# Substitutions in a minibinder against V-type ATP synthase subunit F

The target is V-type ATP synthase subunit F from Eubacteriales.

Target sequence: MRYKIAAMGRPDEVFPFLQIGIDTFAPEGGNALSRQVAGLVKEGYALFFVSQDCLAKNPALLSSYDHHPSVTIVPIPGLVSEQSLGLERIQSMVEKALGQNIL

Starting binder sequence: SEEERREIVALLIVLYGQLEWLERASKNPRIREIAYEAAERTKRRIMELLGIESEEDADRFVDRALEELRRSQ

The two are predicted to dock like this:
């Protein structure tokens, strides 16, 4: 497809995206992040998954693209968070599937 | 390692759910197309890591896992 997906965050935050061939980037600090995103948009990236920590430190980034006709920024809080019992339950289901070699 | 594979698959399942939601909820048709394609790639990777050859079996497993996530949150 002509549209690209970018994932931006620490290596552990973007690792799942690497597993499916999505380009990953270390977010630049401070005001450089906005320029980094704008540069990637010029390269054809349309969907950005950005770490929650990065967005919290750069709150204007989301609002800058709220009304953009072709670019969307989505936080990665639920993908890399270890906060919920739900994630632990999913990991247990995976462990059973791998150990039993069934489905 | 086995622990790493388990964690990767769990994270891919969470990613799959978010991509499916984005595909259905986005008002931008280009984003819906991108999300659909990314979701399909995610499902294929989950199948590879779990050794599932049937798409139907993968759909059932992923749907159960996502339902457990919803009930836990």
């Amino acid at each position: 497809m002509r549209y690209k997906i970018a994932a931006m965050g620490r290596p552990d935050e973007v690792f799942p995206f690497l597993q499916i061939g999505i380009d990953t980037f270390a977010p630049e600090g401070g005001n450089a992040l906005s320029r980094q995103v704008a540069g990637l948009v010029k390269e054809g990236y349309a969907l950005f998954f950005v770490s929650q920590d990065c967005l919290a430190k750069n709150p204007a980034l989301l609002s800058s693209y709220d009304h953009h006709p072709s670019v969307t920024i989505v936080p990665i809080p639920g993908l890399v968070s270890e906060q919920s019992l739900g994630l632990e339950r999913i990991q247990s289901m995976v462990e059973k599937a791998l150990g039993q070699n069934i489905l | 390692s086995e622990e790493e594979r388990r964690e990767i698959v769990a994270l891919l399942i969470v990613l799959y759910g978010q991509l499916e939601w984005l595909e259905r909820a986005s008002k931008n048709p280009r984003i819906r197309e991108i999300a659909y394609e990314a979701a399909e790639r995610t499902k294929r990777r989950i199948m590879e890591l779990l050794g599932i050859e049937s798409e139907e079996d993968a759909d059932r497993f992923v749907d159960r896992a996502l339902e457990e996530l919803r009930r836990s949150q």

All structures and outcomes here are computed predictions, not experimental measurements.

## Glu7→Asp

In the starting binder, our first baseline, Glu7 on helix 1 only grazes target Gln91. Would Glu7→Asp help or hurt the predicted interaction?

Neither, really, so the baseline stays. Asp7 hydrogen-bonds to target Gln91, but a bond that probably competes with water may be worth little.

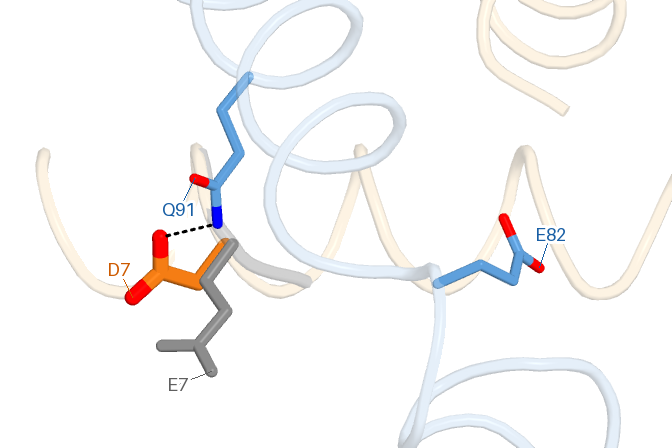
Glu7→Asp beside target Glu82 and Gln91, with the old side chain gray, the new one orange and target residues blue. Here and below, any dashes link polar atoms that lie close in one sampled model; a bond that most other predictions lack is treated as absent in the text.

## Glu7→Phe and Leu15→Asp

On binder helix 1, Glu7 skims target Gln91 and Leu15 rests against target Phe17. Is predicted binding tighter or looser after Glu7→Phe and Leu15→Asp?

Looser, and the pair is dropped. The mutant has no reliable pose. Placing a charge against an aromatic ring is plausibly costly, though neither substitution is tested alone.

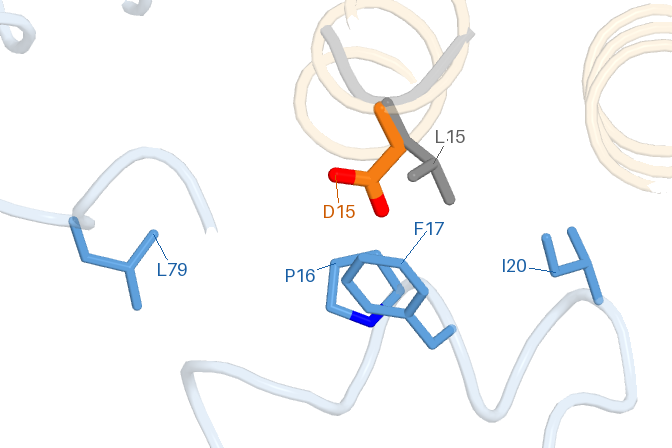
Leu15→Asp with target Pro16, Phe17, Ile20 and Leu79.

## Phe61→Ala and Arg64→Ala

On binder helix 3, Phe61 contacts target Met93, Val94, Ala97 and Leu103, while Arg64 leans on the same methionine. Relative to the baseline, is the double alanine mutant predicted to bind more tightly or more loosely?

More loosely, so the baseline stands. No dependable pose emerges. Trimming both side chains may remove too much packing, but their separate shares are unknown.

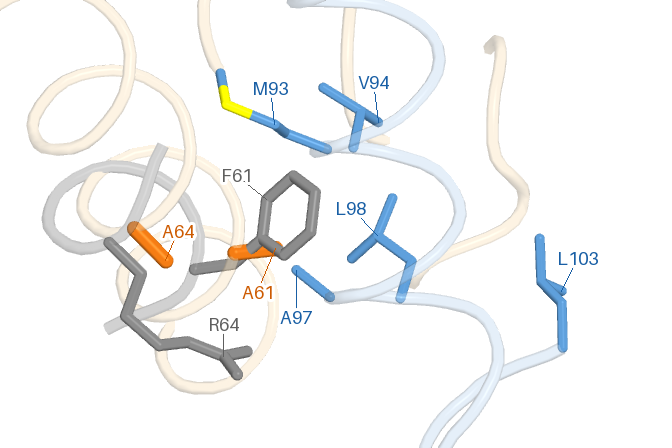
Phe61→Ala and Arg64→Ala with target Met93, Val94, Ala97, Leu98 and Leu103.

## Leu22→Met

Leu22, on binder helix 1, touches target Leu47 and Val74. True or false: Leu22→Met changes predicted binding very little.

True, and leucine stays. Met22 meets target Leu47 and Phe49, while binder Ala10 loses target Gln91. Trading one hydrophobic contact for another seems an even exchange.

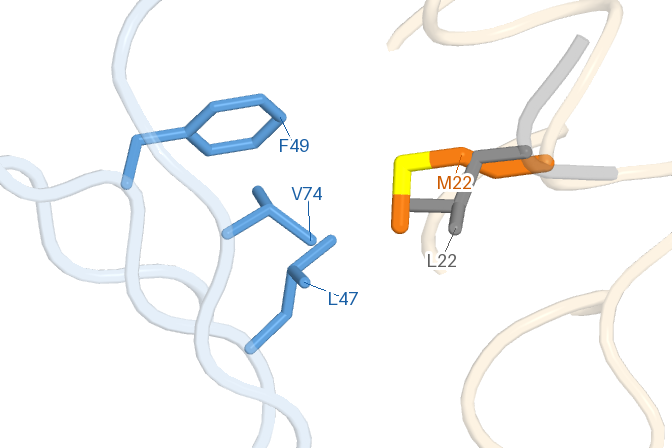
Leu22→Met with target Leu47, Phe49 and Val74.

## Ile13→Val and Glu37→Leu

Binder Ile13, on helix 1, lies against target Ile90; binder Glu37, on helix 2, has no steady partner. If we make Ile13→Val and Glu37→Leu, do we lose predicted affinity?

No, it is about the same, and the baseline is unchanged. Val13 still reaches target Ile90 and Leu37 finds target Met1, while binder Arg45 stops packing against target Gln19. These small changes may cancel out.

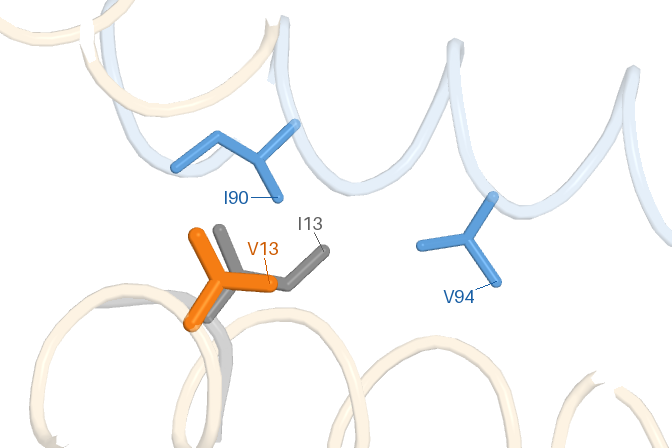
Ile13→Val with target Ile90 and Val94.

## Gln18→Trp and Arg30→Lys

Gln18, on binder helix 1, just brushes target Phe49, Val74 and Pro75. Arg30, on binder helix 2, lies against target Tyr3 and hydrogen-bonds to it. Suppose someone swaps in Gln18→Trp and Arg30→Lys. Would that be an upgrade for predicted binding?

Yes, a large one, and this mutant becomes the baseline. Trp18 nestles among target Phe17, Phe49, Val74, Ile76, Pro77 and Leu79. Lys30 runs along target Tyr3, Ala46 and Leu47 and hydrogen-bonds to the backbone of target Ala46 and Ser70. Nearby packing rearranges, with binder Ile31 gaining target Val74 and binder Leu19 losing target Phe49.

The broad indole probably fills a hydrophobic hollow that glutamine leaves mostly empty, while lysine's amine suits backbone carbonyls. Either or both could drive the gain.

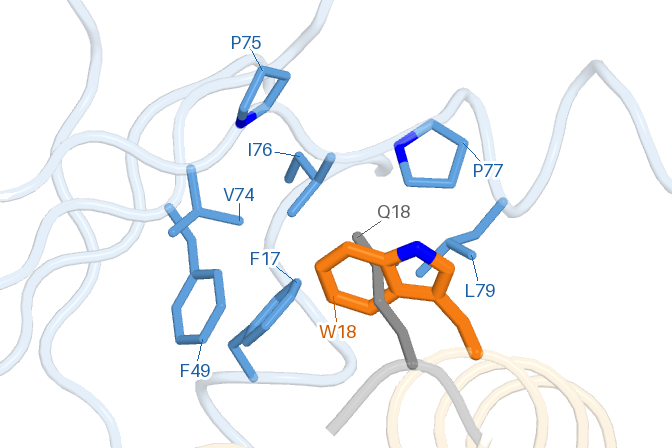
Gln18→Trp with target Phe17, Phe49, Val74, Pro75, Ile76, Pro77 and Leu79.

## Glu37→Asp and Asp57→Glu

Binder Glu37, on helix 2, now grazes target Arg2, and binder Asp57, on helix 3, grazes target Leu103. Would Glu37→Asp with Asp57→Glu help or hurt the modelled interaction?

Hurt, badly, and neither is kept. Both new residues lack steady target contacts, and binder Lys30 loses its hydrogen bond to target Ser70. The charges are unchanged, and the contacts do not readily explain so large a drop.

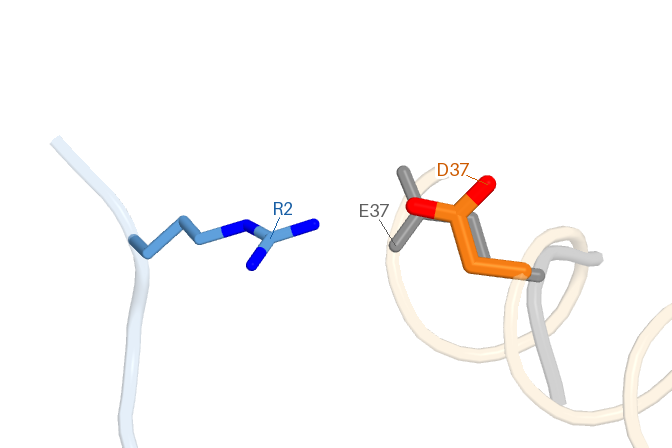
Glu37→Asp with target Arg2.

## Lys30→Asn and Leu50→Ile

On binder helix 2, Lys30 contacts target Tyr3, Ala46 and Leu47 and bonds to the target backbone at Ala46 and Ser70. Leu50, on the same helix, touches target Leu98. Is predicted binding tighter or looser after Lys30→Asn and Leu50→Ile?

Much looser, so the baseline holds. Asn30 touches and hydrogen-bonds to target Tyr3 only, and binder Ile31 loses target Val74. Ile50 keeps target Leu98 and adds Leu103. Asparagine may be too short to make lysine's backbone bonds, although Ile50 could share the blame.

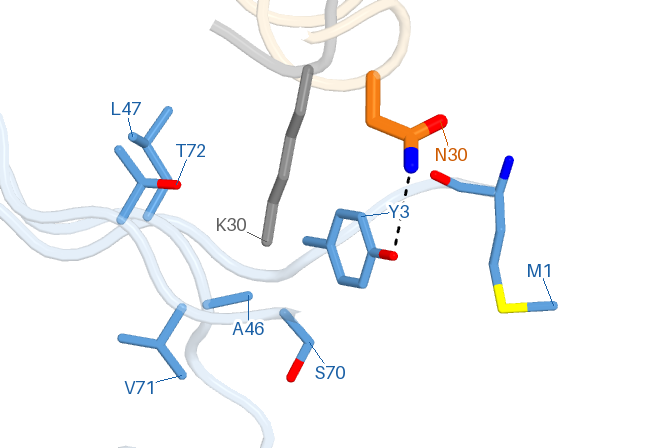
Lys30→Asn with target residues including Tyr3, Ala46, Leu47 and Ser70.

## Glu68→Lys and Gln73→Tyr

Glu68, on binder helix 3, forms a salt bridge with target Arg89 and touches target Met93. The binder's last residue, Gln73, hydrogen-bonds to target Gln83. Relative to the baseline, is the Glu68→Lys, Gln73→Tyr mutant a tighter or a looser binder?

It is predicted to be far looser and is set aside. Lys68 contacts target Ala97 instead, and Tyr73 scarcely reaches target Arg89 and Met93. Repulsion between lysine and the target's arginine may contribute, as may the lost glutamine hydrogen bond.

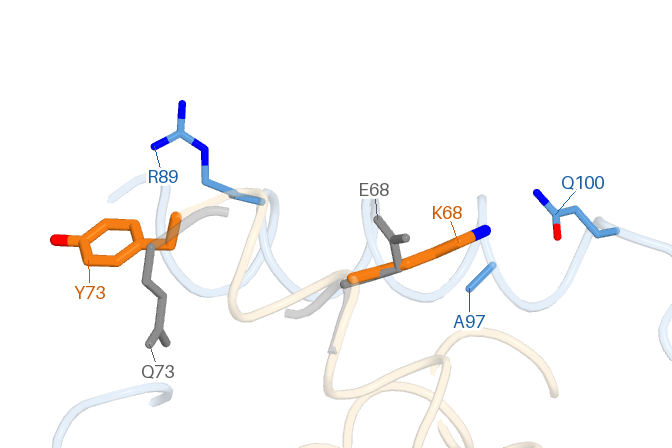
Glu68→Lys and Gln73→Tyr with target Arg89, Ala97 and Gln100, the old binder overlaid on the new pose.

## Ile34→Phe

Ile34, on binder helix 2, sits against target Tyr3, Ile5, Leu47 and Phe49. True or false: Ile34→Phe changes predicted binding very little.

False; it deteriorates, and the mutant is dropped. Phe34 exchanges target Tyr3 for target Ile22, keeping the other three, and binder Arg45 loses its hydrogen bond to target Gln19. The ring may be bulky enough to nudge helix 2.

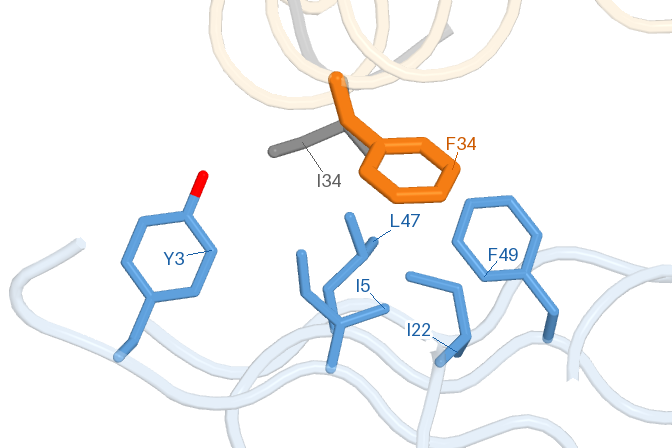
Ile34→Phe with target Tyr3, Ile5, Ile22, Leu47 and Phe49.

## Ile34→Val

Binder Ile34 again starts out against target Tyr3, Ile5, Leu47 and Phe49. If we make Ile34→Val, do we lose predicted affinity?

No, we gain it, and Val34 joins the baseline. It keeps all four contacts, while binder Lys30 gains target Thr72. Given the phenylalanine result, a compact side chain probably lets helix 2 settle more comfortably on these target strands.

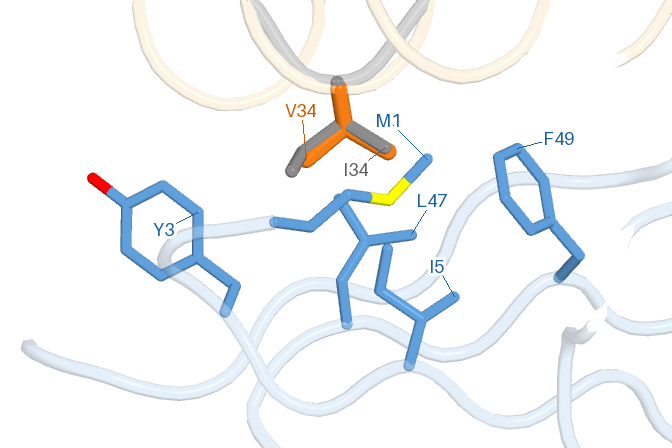
Ile34→Val with target Met1, Tyr3, Ile5, Leu47 and Phe49.

## Ile13→Lys

Ile13, on binder helix 1, meets target Ile90. Suppose someone swaps in Ile13→Lys. Would that be an upgrade for predicted binding?

No, a steep downgrade, so isoleucine remains. The pose shifts, and Lys13 lies against target Gly78 and Leu79. Binder Arg6 loses target Val94 and Glu95, and binder Ala10 loses target Ile90. A charge seems poorly tolerated on this hydrophobic face of the target helix.

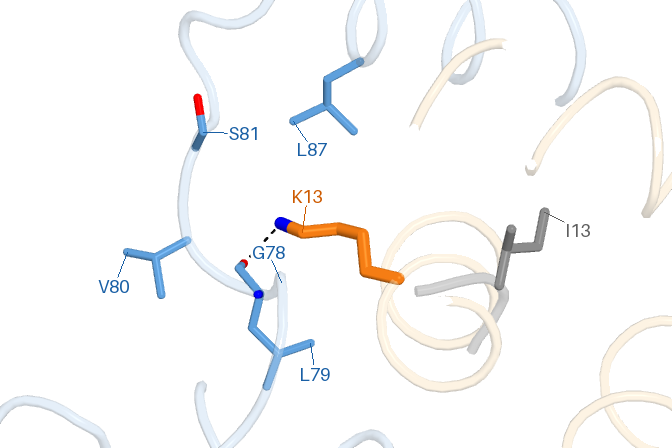
Ile13→Lys with target Gly78, Leu79, Val80, Ser81 and Leu87, the old binder overlaid on the new pose.

## Phe61→Lys

Phe61, on binder helix 3, now contacts target Val94 and Ala97. Would Phe61→Lys help or hurt the computed interaction?

Neither, really, and the baseline stays. The binder repositions: Lys61 touches target Leu98, and binder Arg6 and Val9 both lose target Val94. The contacts do not show why this costs so little, but the ring appears dispensable.

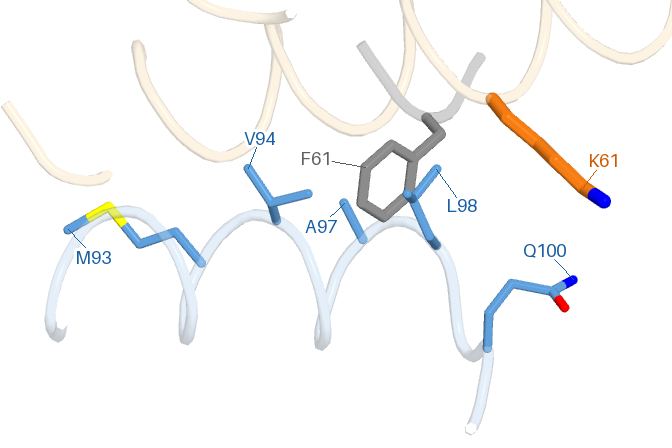
Phe61→Lys with target Met93, Val94, Ala97, Leu98 and Gln100.

## Ile31→Phe

Ile31, on binder helix 2, rests on target Thr72 and Val74. Is predicted binding tighter or looser after Ile31→Phe?

Much looser, and the substitution is discarded. There is no trustworthy pose to inspect, but a rigid ring may not fit between this helix and the target strand.

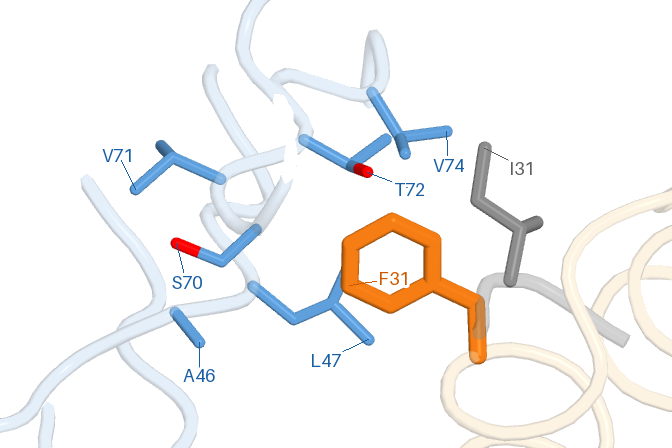
Ile31→Phe with target residues including Leu47, Thr72 and Val74.

## Glu68→Met

Glu68, on binder helix 3, still pairs with target Arg89 and touches target Met93. Relative to the baseline, is the Glu68→Met mutant a tighter or a looser binder?

Neither; predicted affinity roughly matches the baseline, which is retained. Met68 lies against both target residues, and binder Arg6 gains a salt bridge to target Glu95. These contacts may offset the lost ion pair, which seems inessential.

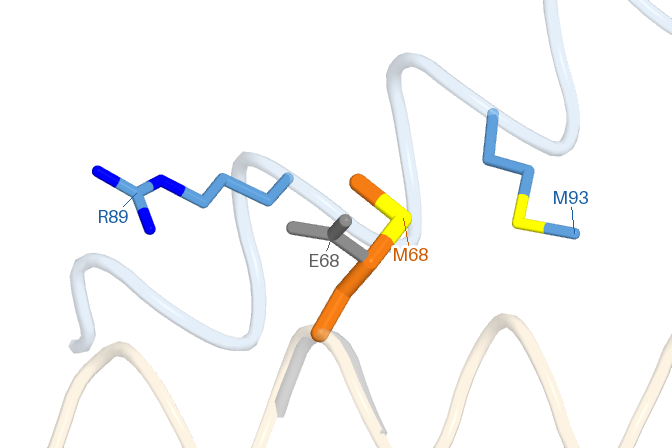
Glu68→Met with target Arg89 and Met93.

## Leu19→Phe

Leu19, on binder helix 1, makes only glancing contact with target Phe49. True or false: Leu19→Phe changes predicted binding very little.

True, so leucine stays. Phe19 reaches target Phe17, Ile20 and Phe49, but binder Val34 loses target Tyr3. There appears to be room for a ring, with its benefit perhaps offset nearby.

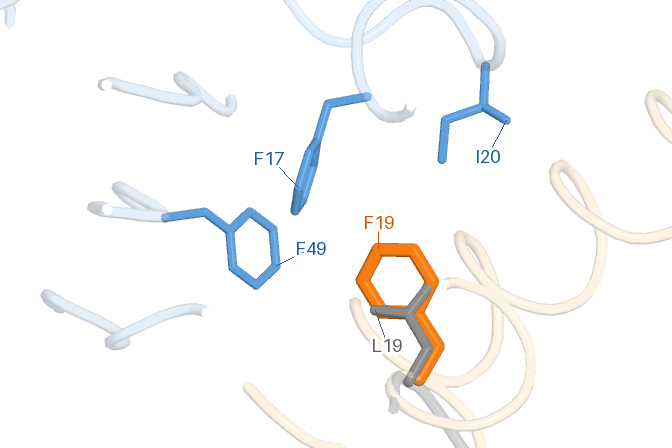
Leu19→Phe with target Phe17, Ile20 and Phe49.

## Ile13→Ala

Binder Ile13 still faces target Ile90 from helix 1. If we make Ile13→Ala, do we lose predicted affinity?

No, it is about level, and the baseline stands. Ala13 keeps target Ile90. Binder Glu68 loses target Arg89 and Met93, while binder Ser72 gains target Leu85 and a hydrogen bond to the backbone of target Gly86. Being nonpolar seems to matter more than size at position 13.

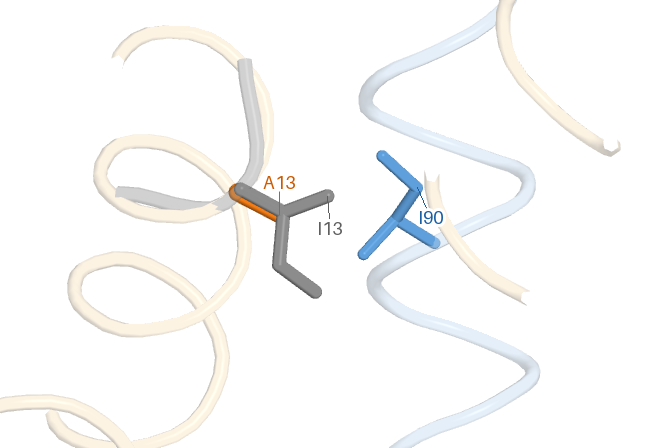
Ile13→Ala with target Ile90.

## The final design and what this target wants

The best design carries Gln18→Trp, Arg30→Lys and Ile34→Val. It has a confidently modelled interface and is predicted to bind far better than the start.

Final binder sequence: SEEERREIVALLIVLYGWLEWLERASKNPKIREVAYEAAERTKRRIMELLGIESEEDADRFVDRALEELRRSQ

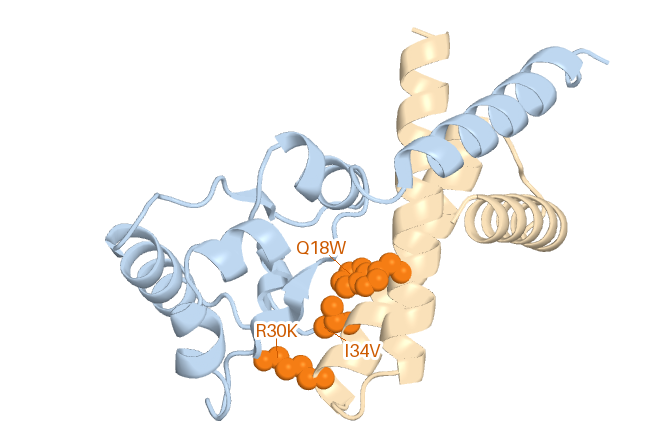
The final complex, with the target pale blue, the binder pale orange and the side chains from Gln18→Trp, Arg30→Lys and Ile34→Val as orange spheres.

The predictions favor a binder that covers the target's hydrophobic strands with well-sized side chains. They favor, as a pair, a large aromatic at binder position 18, among target Phe17, Phe49 and Val74, and a lysine at binder position 30 that reaches the target backbone. Binder positions 31 and 34 do best, among the residues tried, with compact branched side chains: isoleucine and valine respectively.

Against the target helix, the predictions favor a nonpolar residue at binder position 13, even a small one. Binder positions 19, 22, 61 and 68 each tolerate an alternative without a predicted gain.

They disfavor phenylalanine at binder positions 31 and 34 and lysine at 13. On the weaker evidence of paired substitutions, they also caution against binder Asp15, Asn30 and Lys68, against trimming positions 61 and 64 together, and against assuming that exchanges between aspartate and glutamate are harmless.